Engineer: The target is the ubiquinone biosynthesis protein COQ4 homolog from a Saprospiraceae bacterium: MNKTCEVDCIRARLLTTAVEGIKPVYAVLFQREKTPWPVTLQELEQLPEGSLGNSLARFLSDNGFSLLPLYENHDVYHVLLGYDAEVTDEAAMQFFLLGNRKITPSVVITVFFSLLLLPEHASKFLREYRRGQRCTRIGKWEFLHLLKEPLSVLKALVFKTPVENPPVMF

The starting design is an 84-residue minibinder: QDDDDDDSLKKFLKEFDKFMDKIFKALAEEGGGGGDHVEFRFKKYRRLFLILFDIVSDDDADDDEIEPIFLEMMKVAREVYKAV

This is the structural model for those sequences.
């Protein structure tokens, strides 16, 4: 009885502190100026089958997502790196990026909260961190300029594996 | 259009550090035997977190410097979770 009340009081206090404390952190995020990609979902759908861009369009459509301005790179990572759109894979993807040395506010927030709140998934997060360490660093890749490239080729470059079904060039 | 500039990330990390300090102070105010144990573990977690991201911000940092800190963070985070 008293132990349950003490835990609930601590959680309520932490939630209140987190809500009020995170506001300045969010303010810094919204001061960032970014330009959305000058492409539409329909334009991605018209790209060659098997390309990064067409595969991105498929991912978005299959999940009922739209192409959100300023989040294009995030959705590319799902396609390129093979992460589903569910909470543990969303977190795992950020640990991959930590290992790959792409540090964003999402990585900072995710590392802090996921290890504290999802410790039962910590071995998955460590595995994905190590996978990111072993891969080509992709944080400087400009995905907008890679949309026409075959996804299989890009994956081979990231994961340092042979291209098993190379695209036919004409 | 990738916004990787050091000033933006450093500014974000500075504000996030203030956030973590507020969480730490809230844990300290809960006091008691269990509260002191949680506070000590959270202070350790916060310190490891700051070290991790300070090192990661250095392009020259080696993965061998980063991984031990991450492993210790995983251990300490589990201890915080169990203490709560």
């Amino acid at each position: 009885m008293n132990k349950t009340c003490e835990v609930d009081c601590i959680r309520a206090r932490l939630l209140t502190t987190a809500v009020e404390g995170i506001k300045p952190v969010y303010a810094v995020l919204f001061q960032r100026e970014k330009t959305p990609w000058p492409v539409t979902l329909q334009e991605l759908e018209q790209l060659p089958e098997g390309s990064l861009g067409n595969s991105l369009a498929r991912f978005l459509s299959d999940n009922g997502f739209s192409l959100l301005p300023l989040y294009e790179n995030h959705d590319v990572y799902h396609v390129l790196l093979g992460y589903d759109a569910e909470v543990t894979d969303e977190a795992a993807m950020q640990f991959f990026l930590l290992g790959n040395r792409k540090i964003t506010p999402s990585v900072v927030i995710t590392v802090f909260f996921s290890l504290l709140l999802l410790p039962e998934h910590a071995s998955k997060f460590l595995r994905e961190y190590r996978r990111g360490q072993r891969c080509t660093r992709i944080g400087k890749w400009e995905f907008l300029h890679l949309l026409k490239e075959p996804l299989s080729v890009l994956k081979a470059l990231v994961f340092k594996t042979p291209v098993e079904n190379p695209p036919v060039m004409f | 259009q990738d916004d990787d500039d050091d000033d933006s990330l450093k500014k974000f990390l500075k504000e996030f550090d203030k956030f973590m300090d507020k969480i730490f102070k809230a844990l300290a105010e809960e006091g008691g035997g269990g509260g002191d144990h949680v506070e000590f573990r959270f202070k350790k977690y916060r310190r490891l977190f700051l070290i991790l991201f300070d090192i990661v911000s250095d392009d020259d940092a080696d993965d061998d410097e980063i991984e031990p800190i991450f492993l210790e963070m995983m251990k300490v985070a589990r201890e915080v979770y169990k203490a709560v």

How does it sit?

Analyst: Its three helices cover a largely hydrophobic, helical surface. The first lays F12, F16 and F19 against target residues including I22, V25 and V108. The second brings Y45, F49 and F53 to the target's V108 to L116 stretch, and the third reaches target L115, L126 and Y129. Salt bridges line the edges. Every structure and binding effect here is computed, not measured.

Engineer: Would F19E likely compromise the binder's hold?

Analyst: Yes, the predicted hold weakens. In the first helix, F19 covers target A18, G21, I22 and F113, whereas glutamate keeps only I22. A charge probably suits this nonpolar patch poorly.

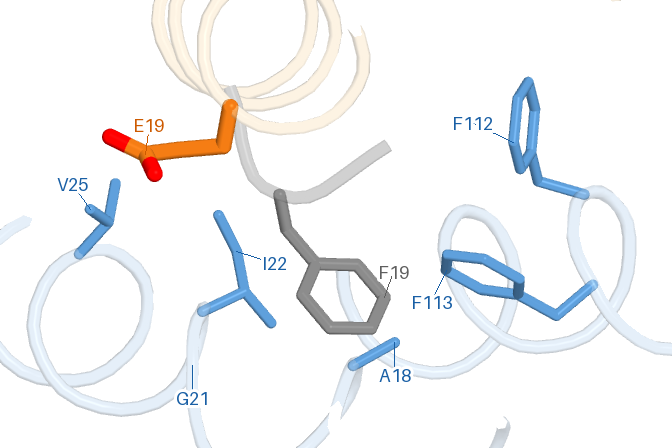
F19E beside target A18, G21, I22 and F113, with the old side chain gray, the new one orange and target residues blue. Here and below, any dashes link polar atoms that lie close in one sampled model; some don't hold up in repeat predictions, and the text doesn't count them.

Engineer: Describe how the F12I mutant binds compared with the running best.

Analyst: Much more weakly, by prediction. The ring spans target V25, L29, P105, V108 and I109, while isoleucine reaches just L29 and V108. Hydrophobicity alone seems insufficient without the ring's reach.

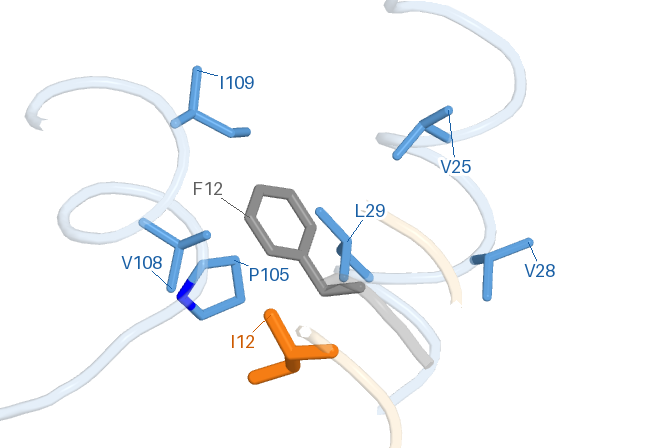
F12I with target V25, L29, P105, V108 and I109.

Engineer: I'm tempted to drop L9F. Would I miss a better binder?

Analyst: No, predicted binding declines. Early in the first helix, L9 touches target I103, and phenylalanine adds T104, P105 and V108. Those extra contacts don't explain the decline.

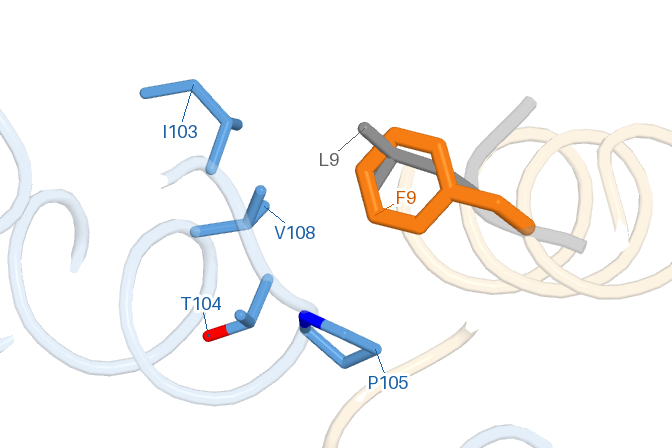
L9F with target I103, T104, P105 and V108.

Engineer: What's the verdict on L52M?

Analyst: Strongly unfavourable in the prediction. In the second helix, L52 only grazes target L98 and V111. Methionine settles against L98, while the distant salt bridge from binder E30 to target R13 disappears. The local contacts offer no clear reason for so large a drop.

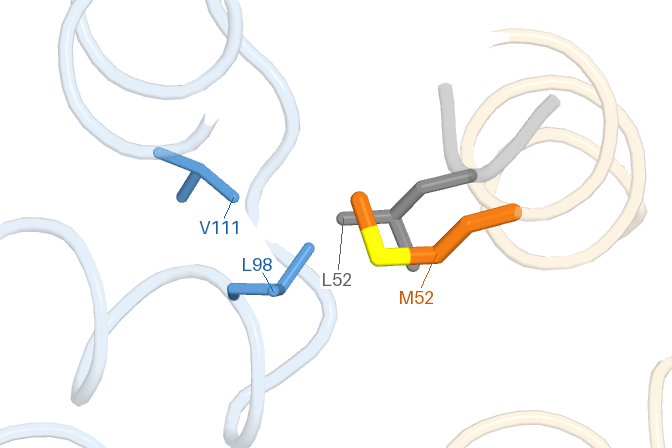
L52M with target L98 and V111.

Engineer: Evaluate R78L: better binder, worse binder, or equivalent?

Analyst: A much worse predicted binder. From the third helix, R78 hydrogen-bonds to the backbone of target P119. Leucine's side chain cannot do that and hardly reaches the proline, which may account for the loss.

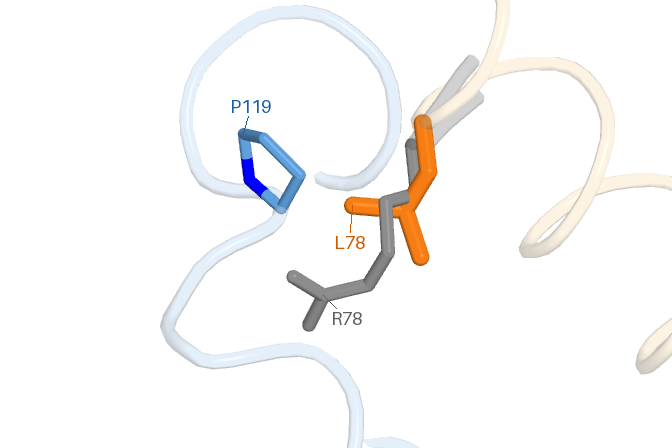
R78L with target P119.

Engineer: Is E30D likely to loosen the hold?

Analyst: Yes, the modelled hold loosens. E30, late in the first helix, forms a salt bridge with target R13. Aspartate keeps the charge and still touches R13, but being one carbon shorter, it apparently cannot make the bridge.

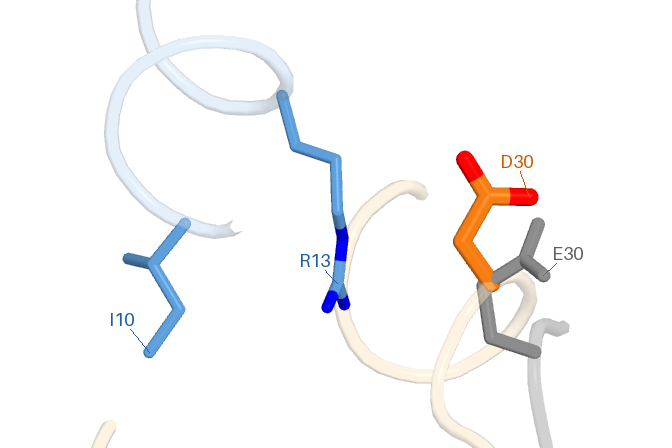
E30D with target I10 and R13.

Engineer: How does A77Q compare with the running best?

Analyst: It is predicted to bind far more weakly. A77, in the third helix, nestles against target L115 and L116. The mutant has no reliable modelled pose, so I can only infer that a longer, polar side chain fits badly there.

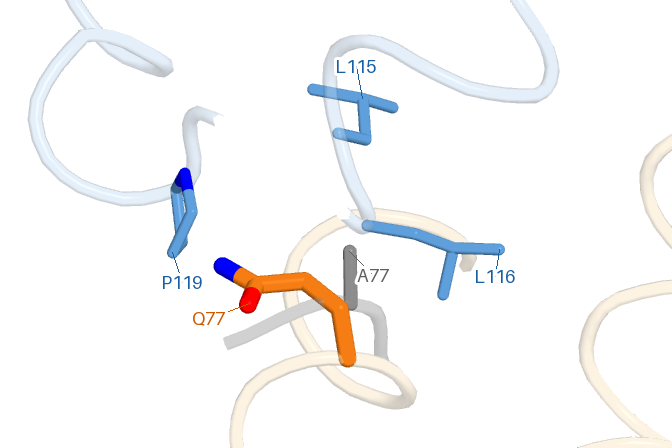
A77Q with target L115, L116 and P119.

Engineer: Would skipping M20W mean missing a better binder?

Analyst: No, predicted binding falls sharply. M20, in the first helix, touches target F112, and tryptophan adds F113, L116 and L117. However, binder L9 loses target I103, and binder F12 and L13 lose target V108. The bulky ring may gain locally by unseating the start of its helix.

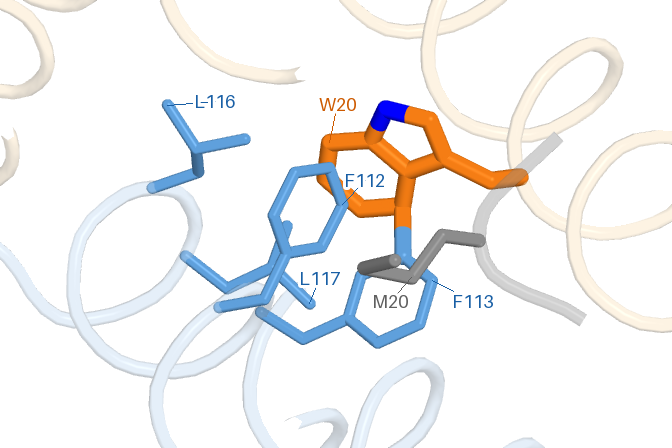
M20W with target F112, F113, L116 and L117.

Engineer: Your verdict on Y45F?

Analyst: Unfavourable, with much weaker binding expected. In the second helix, Y45 hydrogen-bonds to the backbone of target V111 and F112. Phenylalanine still meets F112 and L115, but loses both bonds and the L116 contact. The hydroxyl probably anchors the ring.

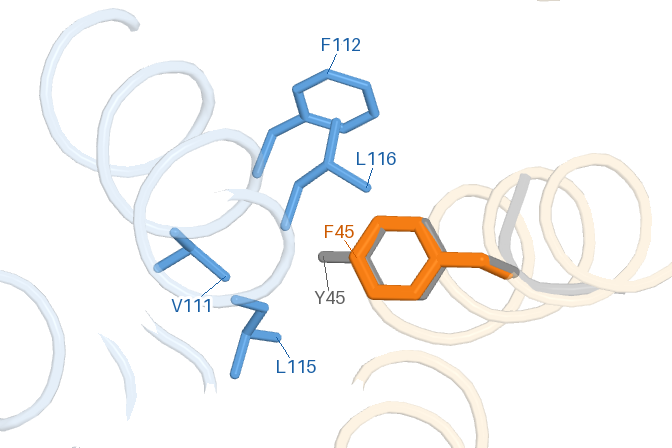
Y45F with target V111, F112, L115 and L116.

Engineer: Is L52F better, worse, or equivalent?

Analyst: Better, by prediction, so it becomes the running best. Where leucine skims target L98 and V111, phenylalanine rests against L98 and V108. A broad, rigid ring may fill this space better than leucine or flexible methionine. The pose also shifts, with binder F12 leaving target P105 and V108 for I22 and Y26, so the gain may not be purely local.

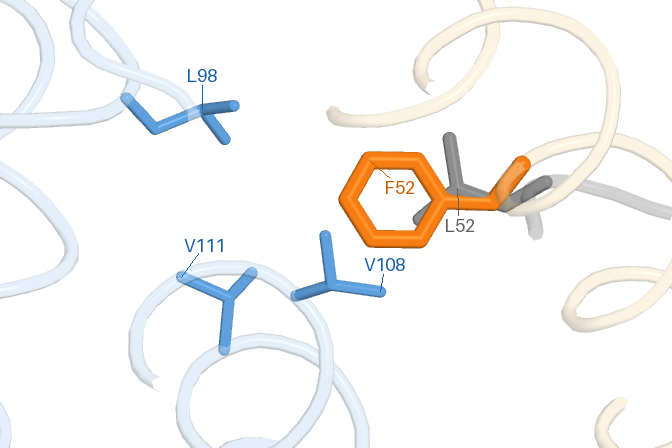
L52F with target L98, V108 and V111, the old binder laid onto the new pose.

Engineer: With L52F carried forward, would D63E compromise the hold?

Analyst: Yes, severely, according to the prediction. At the start of the third helix, D63 pairs with target R101. Glutamate pairs with R130 instead, and the binder moves. The extra length seems to favor a different partner, so keeping the charge isn't enough.

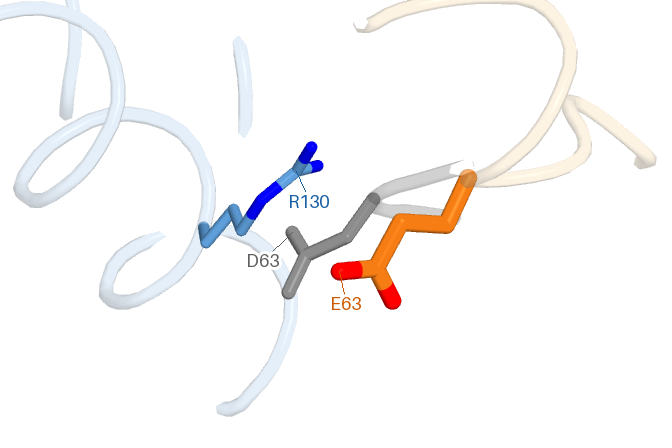
D63E with target R130, the old binder laid onto the new pose.

Engineer: Describe the F53L mutant against the running best.

Analyst: Its predicted binding is far weaker. In the running best's pose, this second-helix ring lies against target Y26 and L29. Leucine loses both and touches V108 instead, suggesting it is too small to substitute.

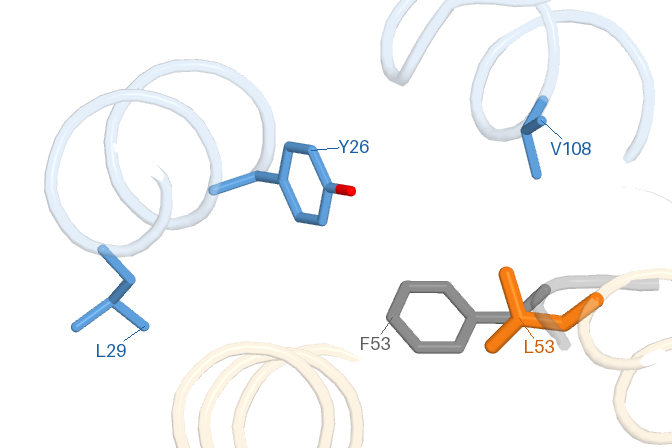
F53L with target Y26, L29 and V108.

Engineer: F19E comes up again, now alongside L52F. Would dropping it cost me a better binder?

Analyst: No, computed binding declines steeply. Here F19 covers target T17, A18, G21 and I22, while glutamate touches only V25 and the pose changes. In both backgrounds, this patch appears to prefer the nonpolar ring.

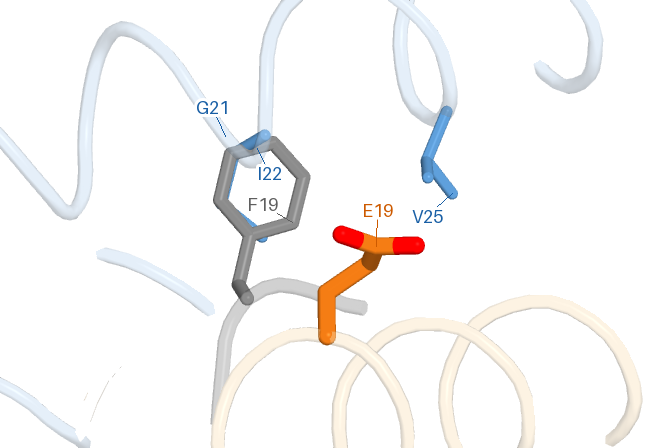
F19E with target G21, I22 and V25, the old binder laid onto the new pose.

Engineer: What's the verdict on E30W?

Analyst: Very unfavourable for predicted binding. In the running best, E30's salt bridge goes to target R11. Tryptophan leans on R13 in a shifted pose but has no charge to offer. As with aspartate, losing the bridge is a plausible cause.

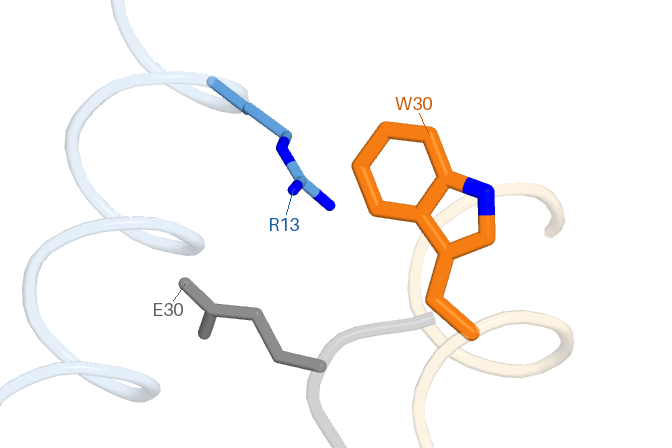
E30W with target R13, the old binder laid onto the new pose.

Engineer: Evaluate L71Y: better, worse, or equivalent?

Analyst: Worse, as modelled. L71, in the third helix, just brushes target L126 and R130. Tyrosine makes firmer contact with L126, but the binder shifts, its F19 losing target T17 and its I23 losing target L116 and L117. Those losses may outweigh the gain.

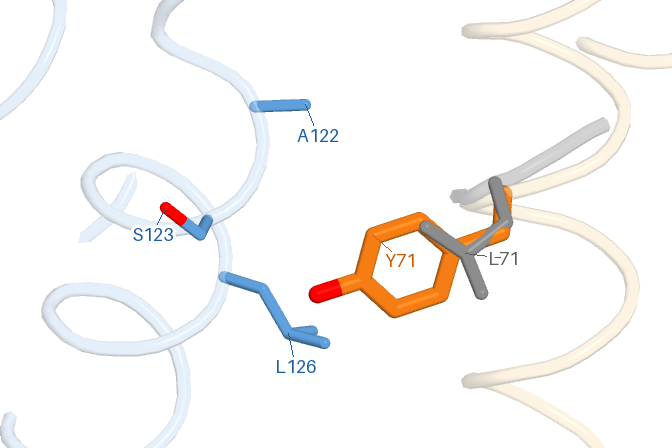
L71Y with target A122, S123 and L126, the old binder laid onto the new pose.

Engineer: Would I66L likely compromise the hold?

Analyst: Unlikely; the predicted hold tightens, making this the running best. In the third helix, I66 contacts target L98, whereas leucine only skims R101 and Y129, so its own contacts don't explain the gain. The pose shifts, returning binder L9 to target I103 and binder F12 to target P105 and V108. That reseating may help, as may leucine's greater preference for helices.

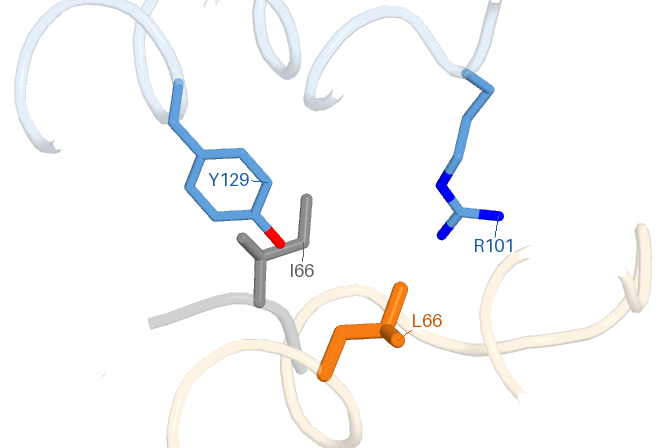
I66L with target R101 and Y129, the old binder laid onto the new pose.

Engineer: That completes the mutants. Which design is best overall?

Analyst: The one carrying L52F and I66L: QDDDDDDSLKKFLKEFDKFMDKIFKALAEEGGGGGDHVEFRFKKYRRLFLIFFDIVSDDDADDDELEPIFLEMMKVAREVYKAV

It is predicted to bind far better than the starting design, with a confidently modelled interface in which binder F52 lies against target L98 and Y129.

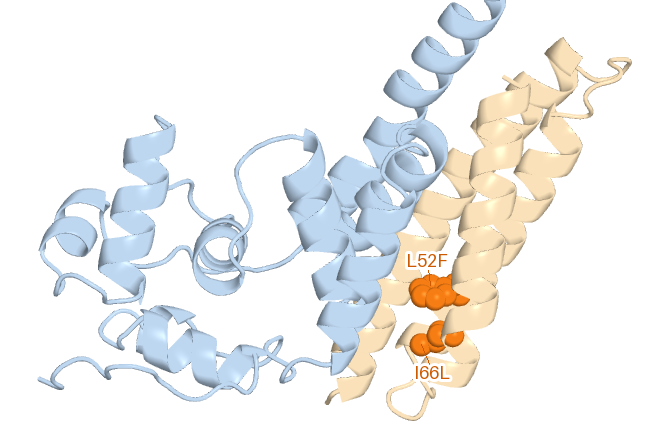
The final complex, with the target pale blue, the binder pale orange and the side chains changed from the start as orange spheres.

Engineer: So what does this target want from a binder?

Analyst: The predictions favor an aromatic core. That means phenylalanine at binder positions 12 and 19, covering the target's A18 to V25 stretch and nearby hydrophobic residues, and at 52 and 53, around target L98. Binder F16, F49 and F70 also pack widely, though no mutant probes them. Small alanine suits binder position 77, and leucine is preferred to isoleucine at 66.

Polar contacts appear to need the right geometry: binder Y45's hydroxyl for the backbone of target F112, binder E30 for target R13, and binder D63 for target R101. Arginine is favored over leucine at binder position 78, although its backbone bond is absent from the final model.

The predictions argue against charge on the hydrophobic face, smaller replacements for the core rings, and changing the length of those acidic side chains. They also disfavor the larger rings tried at binder positions 9, 20 and 71, where added contact comes with weaker predicted binding.